# Designing a minibinder for a cupin barrel

A site made largely of loops poses a chemical problem: it mixes charged side chains, nonpolar patches and exposed backbone, and a binder must compensate for the water it displaces from each. Our target is a cupin 2 conserved barrel domain protein from Actinomycetota, and our binder has 63 residues. All structures and binding outcomes here are computed, with no experiment behind them.

Target sequence: MKRVHRTDVKAEIVREPGAKETTHRKLIDTPDGADRFVLTEFEVSPNGSTPPHFHEWEHEIYVLEGSMGLVLPDQGRTEEVGPGEAIFIPRGEPHGFVTGPGQTCRFLVVAPCERPPVRNVFLSEDPYEYTQMPEYTSLLESK

Starting binder: MELKFYLNGGQYLTAVSEPFTVDGKEYVIARYHDKDEPDTEENAEYFLLQRVGDEWWTITDAI

The two are predicted to dock like this:
Amino acid sequence: MKRVHRTDVKAEIVREPGAKETTHRKLIDTPDGADRFVLTEFEVSPNGSTPPHFHEWEHEIYVLEGSMGLVLPDQGRTEEVGPGEAIFIPRGEPHGFVTGPGQTCRFLVVAPCERPPVRNVFLSEDPYEYTQMPEYTSLLESK
Amino acid sequence: MELKFYLNGGQYLTAVSEPFTVDGKEYVIARYHDKDEPDTEENAEYFLLQRVGDEWWTITDAI
Repeated sequence: MKRVHRTDVKAEIVREPGAKETTHRKLIDTPDGADRFVLTEFEVSPNGSTPPHFHEWEHEIYVLEGSMGLVLPDQGRTEEVGPGEAIFIPRGEPHGFVTGPGQTCRFLVVAPCERPPVRNVFLSEDPYEYTQMPEYTSLLESK
Repeated sequence: MELKFYLNGGQYLTAVSEPFTVDGKEYVIARYHDKDEPDTEENAEYFLLQRVGDEWWTITDAI
């Protein structure tokens, strides 16, 4: 059995392309003997974001403290979430998190131990930025 | 082979390796770019991408 206080688990910078001001603490993970689910605490600091993405597993989220915007690209909106809220994000549903100046959010995430790669969702309205086809790459290189 | 992957109008990844295969899965190493940030060796960020169909998806531990 493992019992750990959050402050005894190192906060690490979230490593995903475009993530800003976001850290996580892996409270219970596979090195501890977890073989189905892991428990991670996230913190999005002011002016923070995780880039919208989707993946082939769900999120079960519980907000501990503060507030943030839950970006929902399929619904065309961002929803503010706060303490005591439980959030279920189905597999394949695009999502991201954002905070404004002076806004912080700390939340728990339950996820499977095995996590396939994620697809980043681009929020640009330029249709050529959503494609990886060779005929569209000329627009990308103009910059 | 040069690969470029857009995240949005100012954020993108460029392949810095040739594609390579491990246990039947194809990968590349890519460098992250943001037009509003210095693109220096000290600020360089690298990510592993895996081919999924005709696309390249990000391998991340950022649950």

Each candidate modifies the best design so far, initially the starting binder, and is compared with it. Replaced residues are always the binder's.

## Candidate 1

With phenylalanine in place of Tyr6, aspartate in place of Phe47, glutamine in place of Glu55 and lysine in place of Ile63, the predicted bond with the target is weaker. No reliable binding geometry emerges. Originally, Tyr6 grazes the target's Phe122, Phe47 covers its Arg15 to Pro17, Glu55 pairs with its Arg119, and Ile63 touches its Phe42 and Arg115. Adding charge at nonpolar contacts and removing a salt bridge could each hurt.

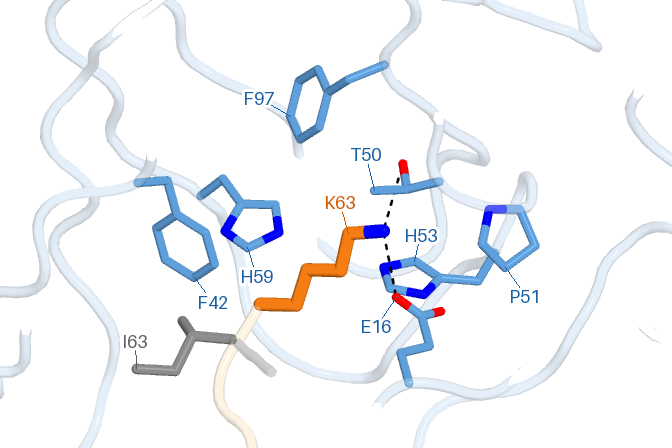
Lysine in place of Ile63 near the target's Phe42, His53 and Phe97, with the old side chain gray, the new one orange and target residues blue. The close-ups each come from a single predicted structure, whose polar contacts are dashed; the text follows the consensus of the predictions, so the two can differ.

## Candidate 2

Lysine in place of Gly9, with valine in place of Tyr32, likely has little effect on binding. Lys9, in a loop, reaches the target's Tyr128, while Val32, on strand 4, keeps the target's Pro17 but loses Gly18. Gain and loss may cancel.

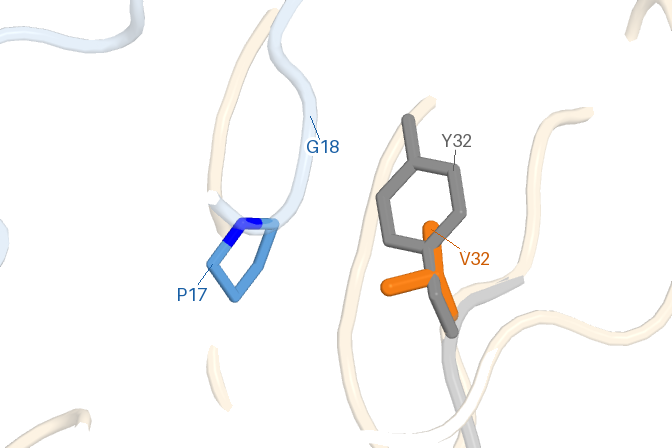
Valine in place of Tyr32, beside the target's Pro17 and Gly18.

## Candidate 3

With tyrosine in place of Lys4 and alanine in place of Tyr6, predicted affinity is maintained. Neither strand 1 position has much contact to lose. The binder shifts, giving up some contact around the target's Pro17 while its Ile63 gains the target's Phe97 and Phe107.

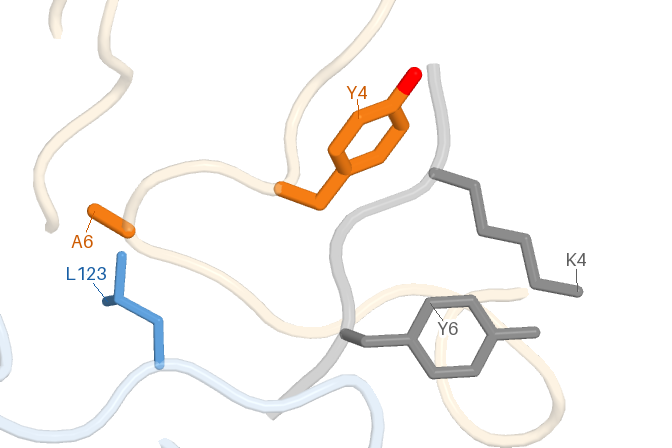
Tyrosine in place of Lys4 and alanine in place of Tyr6, with the target's Leu123.

## Candidate 4

With isoleucine in place of Phe47, modelled recognition of the target is poorer. The ring on strand 5 lies against the target's Arg15, Glu16 and Pro17, and without it the binder cannot be placed reliably. Since isoleucine is also nonpolar, the ring's broad, flat face probably matters.

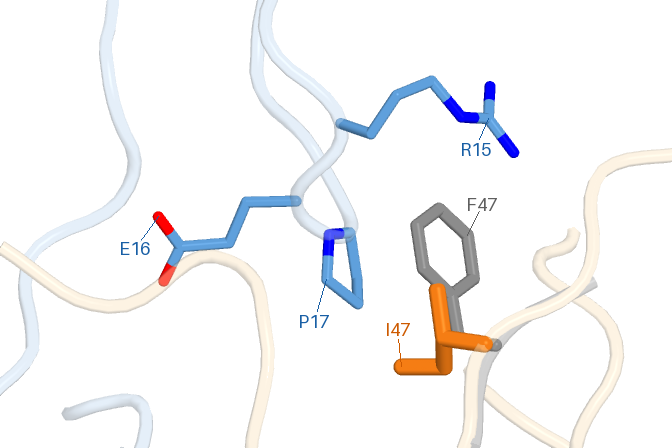
Isoleucine in place of Phe47, overlaid on the earlier complex beside the target's Arg15, Glu16 and Pro17.

## Candidate 5

When glutamate is introduced in place of Thr14, predicted binding holds steady. The binder shifts, but this strand 2 position has no lasting target contact with either side chain.

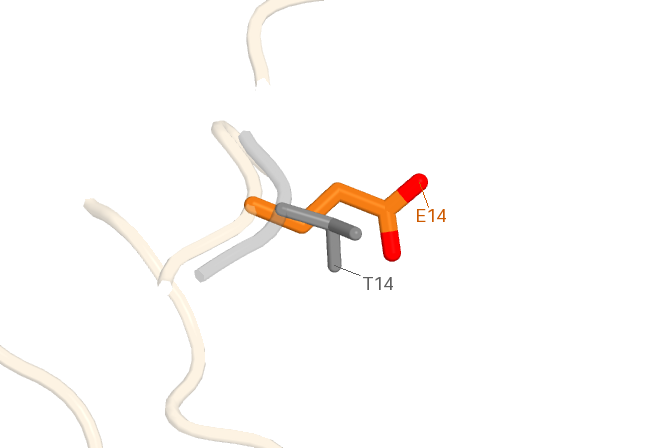
Glutamate in place of Thr14, with no target residue close enough to draw.

## Candidate 6

For aspartate in place of Glu2, the computed call is that binding is flat. The charge is conserved, and neither residue engages the target from this loop.

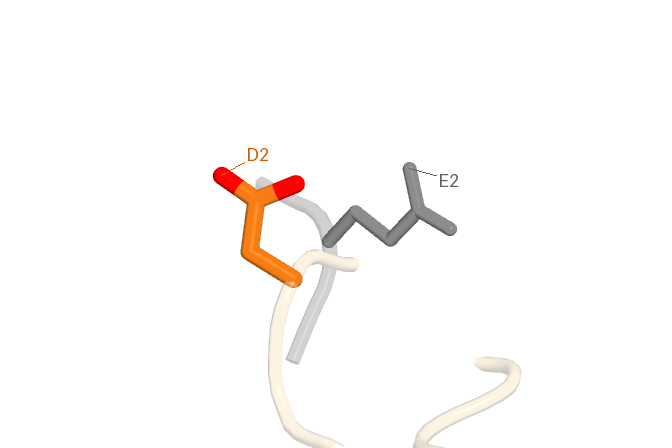
Aspartate in place of Glu2, with no target residue nearby.

## Candidate 7

With glycine in place of Ala62, the predicted bond with the target is stronger. Both residues only brush the target near Val14, Glu16 and Phe42. As the binder shifts, however, its Asp61 trades a salt bridge with the target's Lys26 for hydrogen bonds to His24 and the Arg15 backbone. Glycine's small size and flexibility may let the tail settle. We carry it forward.

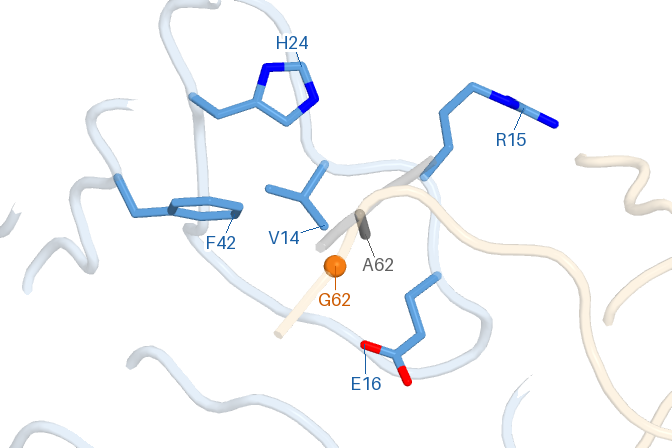
Glycine in place of Ala62, near the target's Val14, Glu16 and Phe42.

## Candidate 8

Tyrosine in place of Gly9 likely enhances binding. A loop position with no steady contact now meets the target's Pro17 and Pro127, plausibly because aromatic rings sit well against proline. In the shifted complex, the binder's Tyr32 moves from the target's Pro17 to Pro127, and the binder's Lys35 pairs with the target's Asp126. Tyr9 is kept.

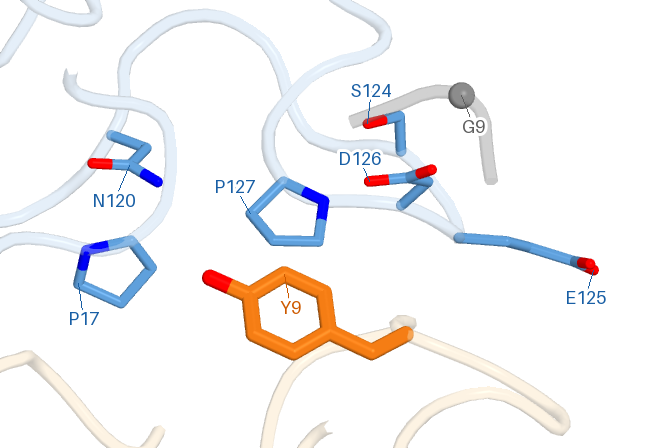
Tyrosine in place of Gly9, with the target's Pro17 and Ser124 to Pro127.

## Candidate 9

With isoleucine in place of Gly62, predicted affinity decreases sharply. Isoleucine presses against the target's Val14, Glu16 and His53, which glycine only skims. The binder moves, and Tyr9 loses the target's Pro17, while Lys35 loses its salt bridge. Glycine outranks both alanine and isoleucine, suggesting that this position needs little bulk or a flexible backbone.

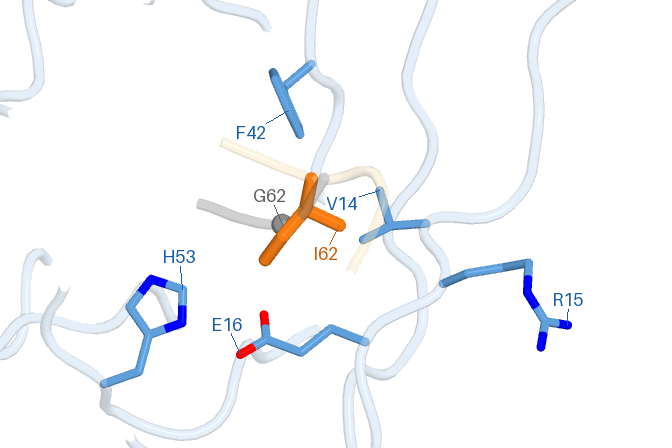
Isoleucine in place of Gly62, among the target's Val14, Glu16 and His53.

## Candidate 10

With isoleucine in place of Thr58 and phenylalanine in place of Ile59, modelled recognition is better. Ile58, on strand 6, preserves contact with the target's Pro17 and the backbone hydrogen bond to its Val118. Phe59 extends its loop's contact from the target's Pro117 to Pro116, and the binder's Glu45 regains a salt bridge with the target's Arg15. More nonpolar burial may help, though neither replacement can be credited alone. Both are kept.

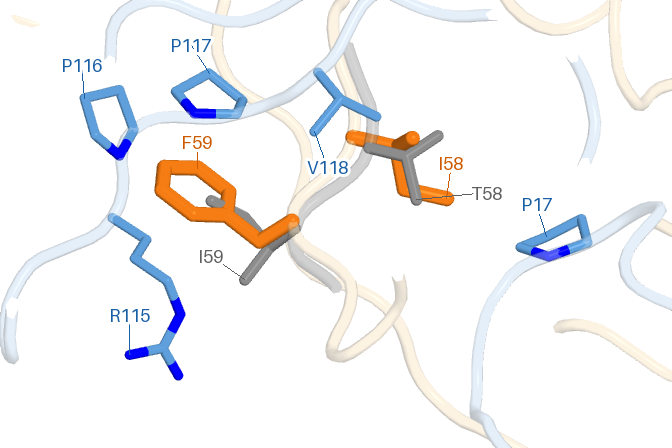
Isoleucine in place of Thr58 and phenylalanine in place of Ile59, beside the target's Pro17, Pro116, Pro117 and Val118.

## Candidate 11

When aspartate is introduced in place of Asn43, predicted binding barely changes. The new charge sits in a loop that makes no steady target contact at this position.

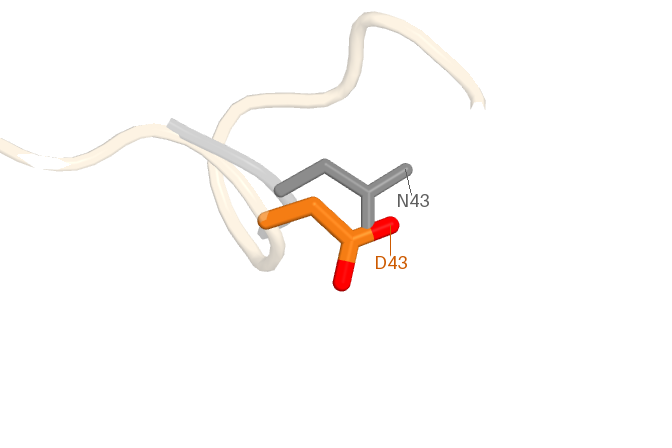
Aspartate in place of Asn43, with no target residue in view.

## Candidate 12

For lysine in place of Ile63, the computed call is that binding is far down. By now the binder's terminal isoleucine occupies a pocket lined by the target's Phe42, His59, Phe97, Phe107 and Val109. With lysine, no dependable complex is found, probably because burying a charge there is costly. This may also have contributed in candidate 1.

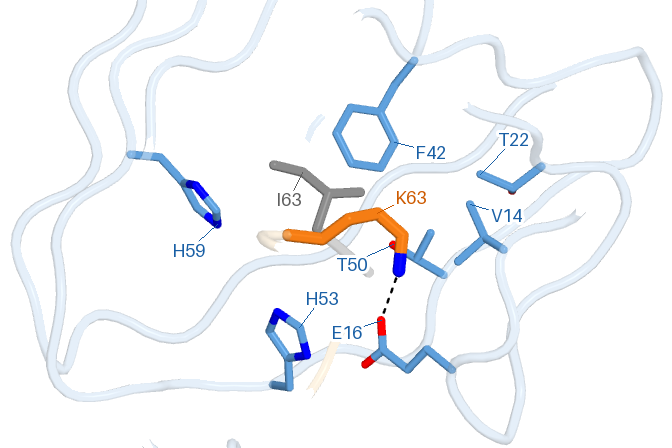
Lysine in place of Ile63, near the target's Phe42, Thr50, His53 and His59.

## Candidate 13

With phenylalanine in place of Ile58, the predicted bond with the target is weaker. The backbone hydrogen bond to the target's Val118 survives, but the ring leaves Pro17 for Glu16, Val118 and Asn120. The binder's Tyr46 and Asp61 each lose a backbone hydrogen bond to the target's Arg15, suggesting that the bulk disturbs neighbouring contacts.

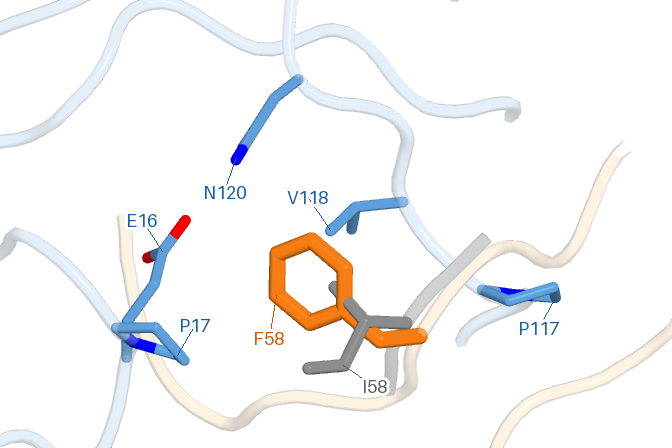
Phenylalanine in place of Ile58, among the target's Glu16, Pro17, Val118 and Asn120.

## Candidate 14

Alanine in place of Asn8 likely has no appreciable effect on binding. This strand 1 position loses contact with the target's Asn120 and a side-chain hydrogen bond to Ser124, but keeps Leu123 and its backbone bond to Ser124. The amide appears dispensable.

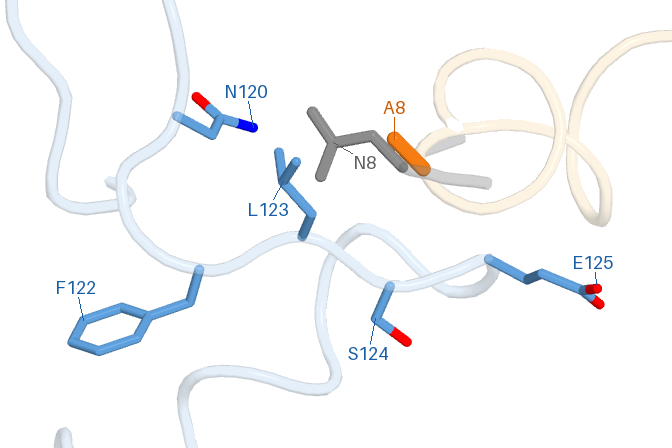
Alanine in place of Asn8, beside the target's Asn120, Leu123 and Ser124.

## Candidate 15

With serine in place of Asn8, predicted affinity is maintained. Serine touches the target's Leu123 but makes neither hydrogen bond to Ser124, so even the backbone bond seems optional here.

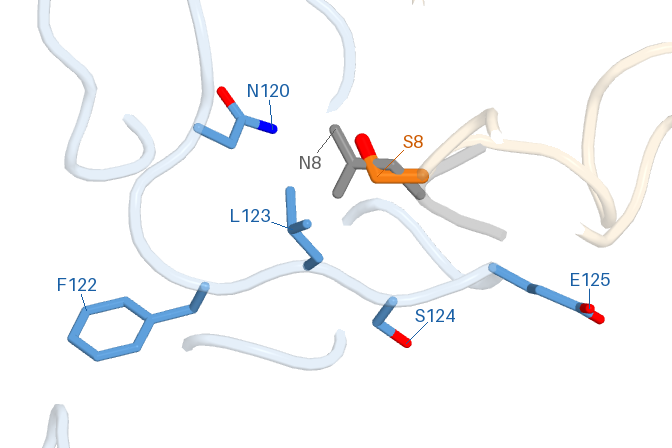
Serine in place of Asn8, beside the target's Asn120, Leu123 and Ser124.

## Candidate 16

With glutamate in place of Tyr9, asparagine in place of Gly10, methionine in place of Tyr32 and asparagine in place of Lys35, modelled recognition is better. Position 9 leaves the target's Pro17 and Ser124, lies against Tyr128 and Tyr130, and hydrogen-bonds to Tyr130 and the Pro127 backbone. Met32 keeps the target's Pro17 but not Pro127. Asn10 loses glycine's backbone bond to the target's Glu125, and Asn35 makes no steady contact.

The binder's Tyr6 now pairs with the target's Ser124 backbone and touches Glu125 and Asp126. This realignment may explain the gain, but no single replacement is isolated. All four are carried forward.

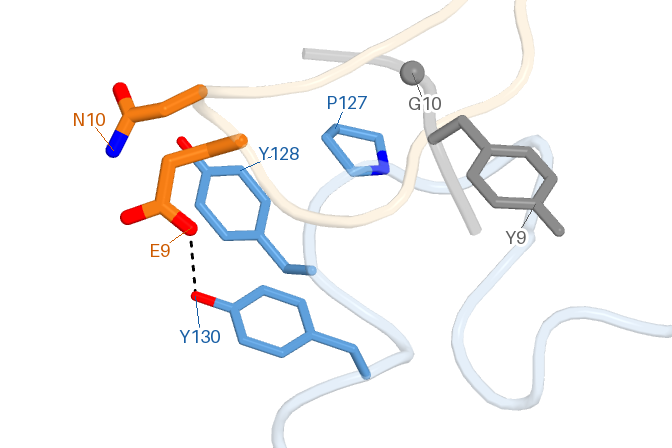
Glutamate in place of Tyr9 and asparagine in place of Gly10, with the target's Pro127, Tyr128 and Tyr130.

## Candidate 17

When we introduce methionine in place of Phe5, glutamine in place of Glu45, tyrosine in place of Trp57 and glutamine in place of Asp61, predicted binding declines steeply. No convincing complex forms. Beforehand, Phe5 touches the target's Leu123, Glu45 pairs with its Arg15, Trp57 spans its Phe54, Glu56 and Pro117 to Arg119, and Asp61 hydrogen-bonds to its Arg15 and His24. Shrinking the ring and removing acids near arginine are plausible causes, which we cannot separate.

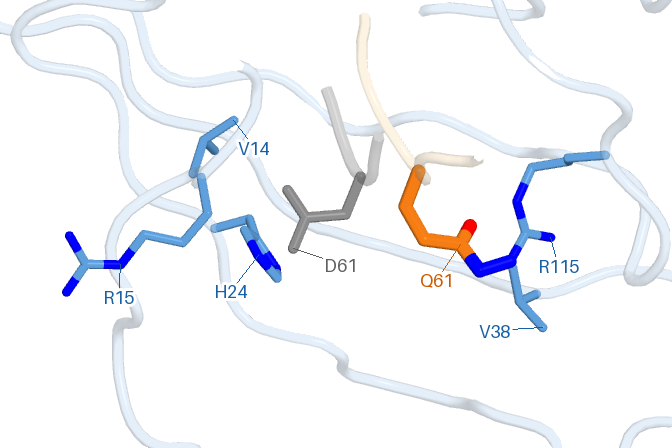
Glutamine in place of Asp61, near the target's Arg15, His24 and Arg115.

## Candidate 18

For glutamine in place of Asp36, the computed call is that binding is flat. Neither residue holds a target contact from this loop, so the charge seems unimportant.

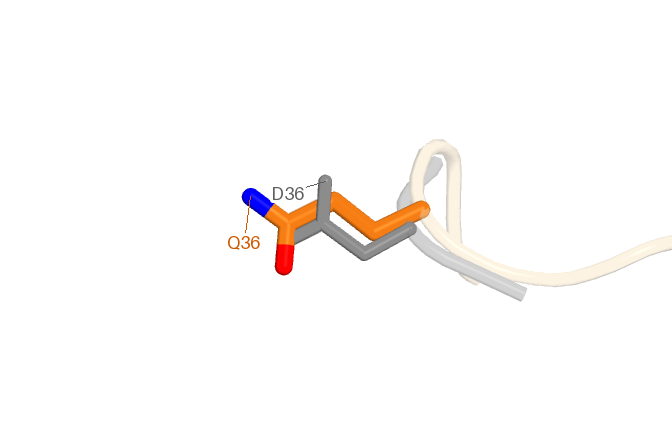
Glutamine in place of Asp36, with no target residue within the close-up.

## Candidate 19

With valine in place of Met32 and tyrosine in place of Ile58, the predicted bond with the target is much weaker. Val32 still touches the target's Pro17. Tyr58 keeps Pro17 and the Val118 backbone bond and adds hydrogen bonds to the target's Glu16 and Asn120, but loses Leu123. The binder's Glu9 also loses its bond to the target's Pro127. Given candidates 2 and 13, the ring at 58 is the likelier cause, though that is an inference.

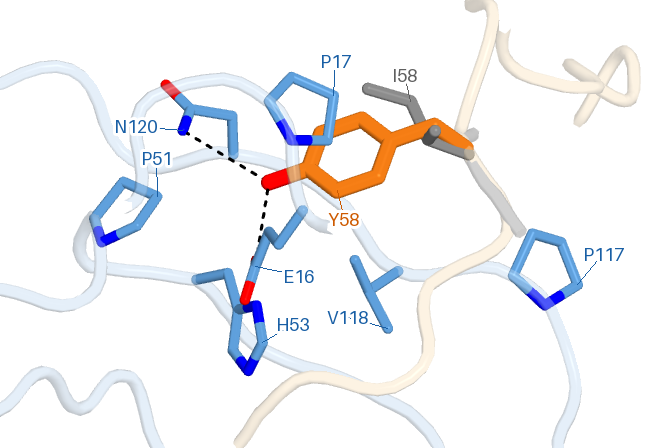
Tyrosine in place of Ile58, among the target's Glu16, Pro17, Val118 and Asn120.

## What the target asks of a binder

The best design overall is candidate 16, predicted with a confident interface to bind far better than the start. It carries Glu9, Asn10, Met32, Asn35, Ile58, Phe59 and Gly62.

Final binder: MELKFYLNENQYLTAVSEPFTVDGKEYVIARMHDNDEPDTEENAEYFLLQRVGDEWWIFTDGI

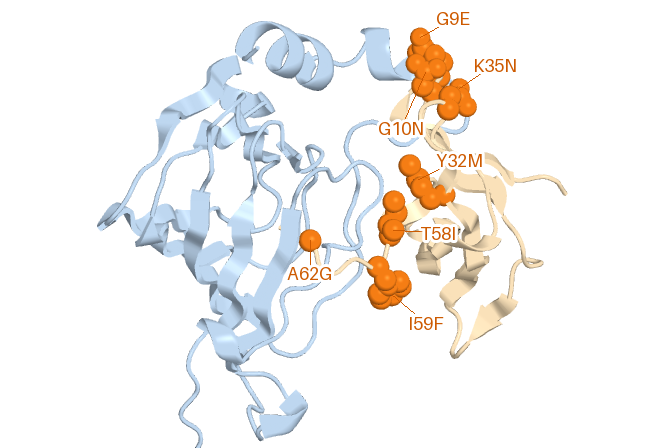
The final complex, with the target pale blue, the binder pale orange and side chains that differ from the start as orange spheres.

The predictions favor a nonpolar residue at binder position 63 for the target's phenylalanine-lined pocket, glycine at 62, and an aromatic ring at 47 over the target's Arg15 to Pro17. At 58 they favor a compact branched side chain, with the backbone bonded to the target's Val118.

Other features are supported only by contacts and grouped replacements. The binder's Trp57 and Phe59 cover the target's Pro117 region, its Glu45 and Asp61 engage the target's Arg15, and its Glu55 pairs with the target's Arg119. Binder residues 5 to 9 follow the target from Leu123 to Tyr130, with tyrosine or, in the final setting, glutamate suiting position 9.

The predictions argue against lysine at 63, bulk at 62, aromatic rings at 58 and loss of the ring at 47. Binder positions 2, 8, 14, 36 and 43 tolerate the replacements tried, with no predicted gain.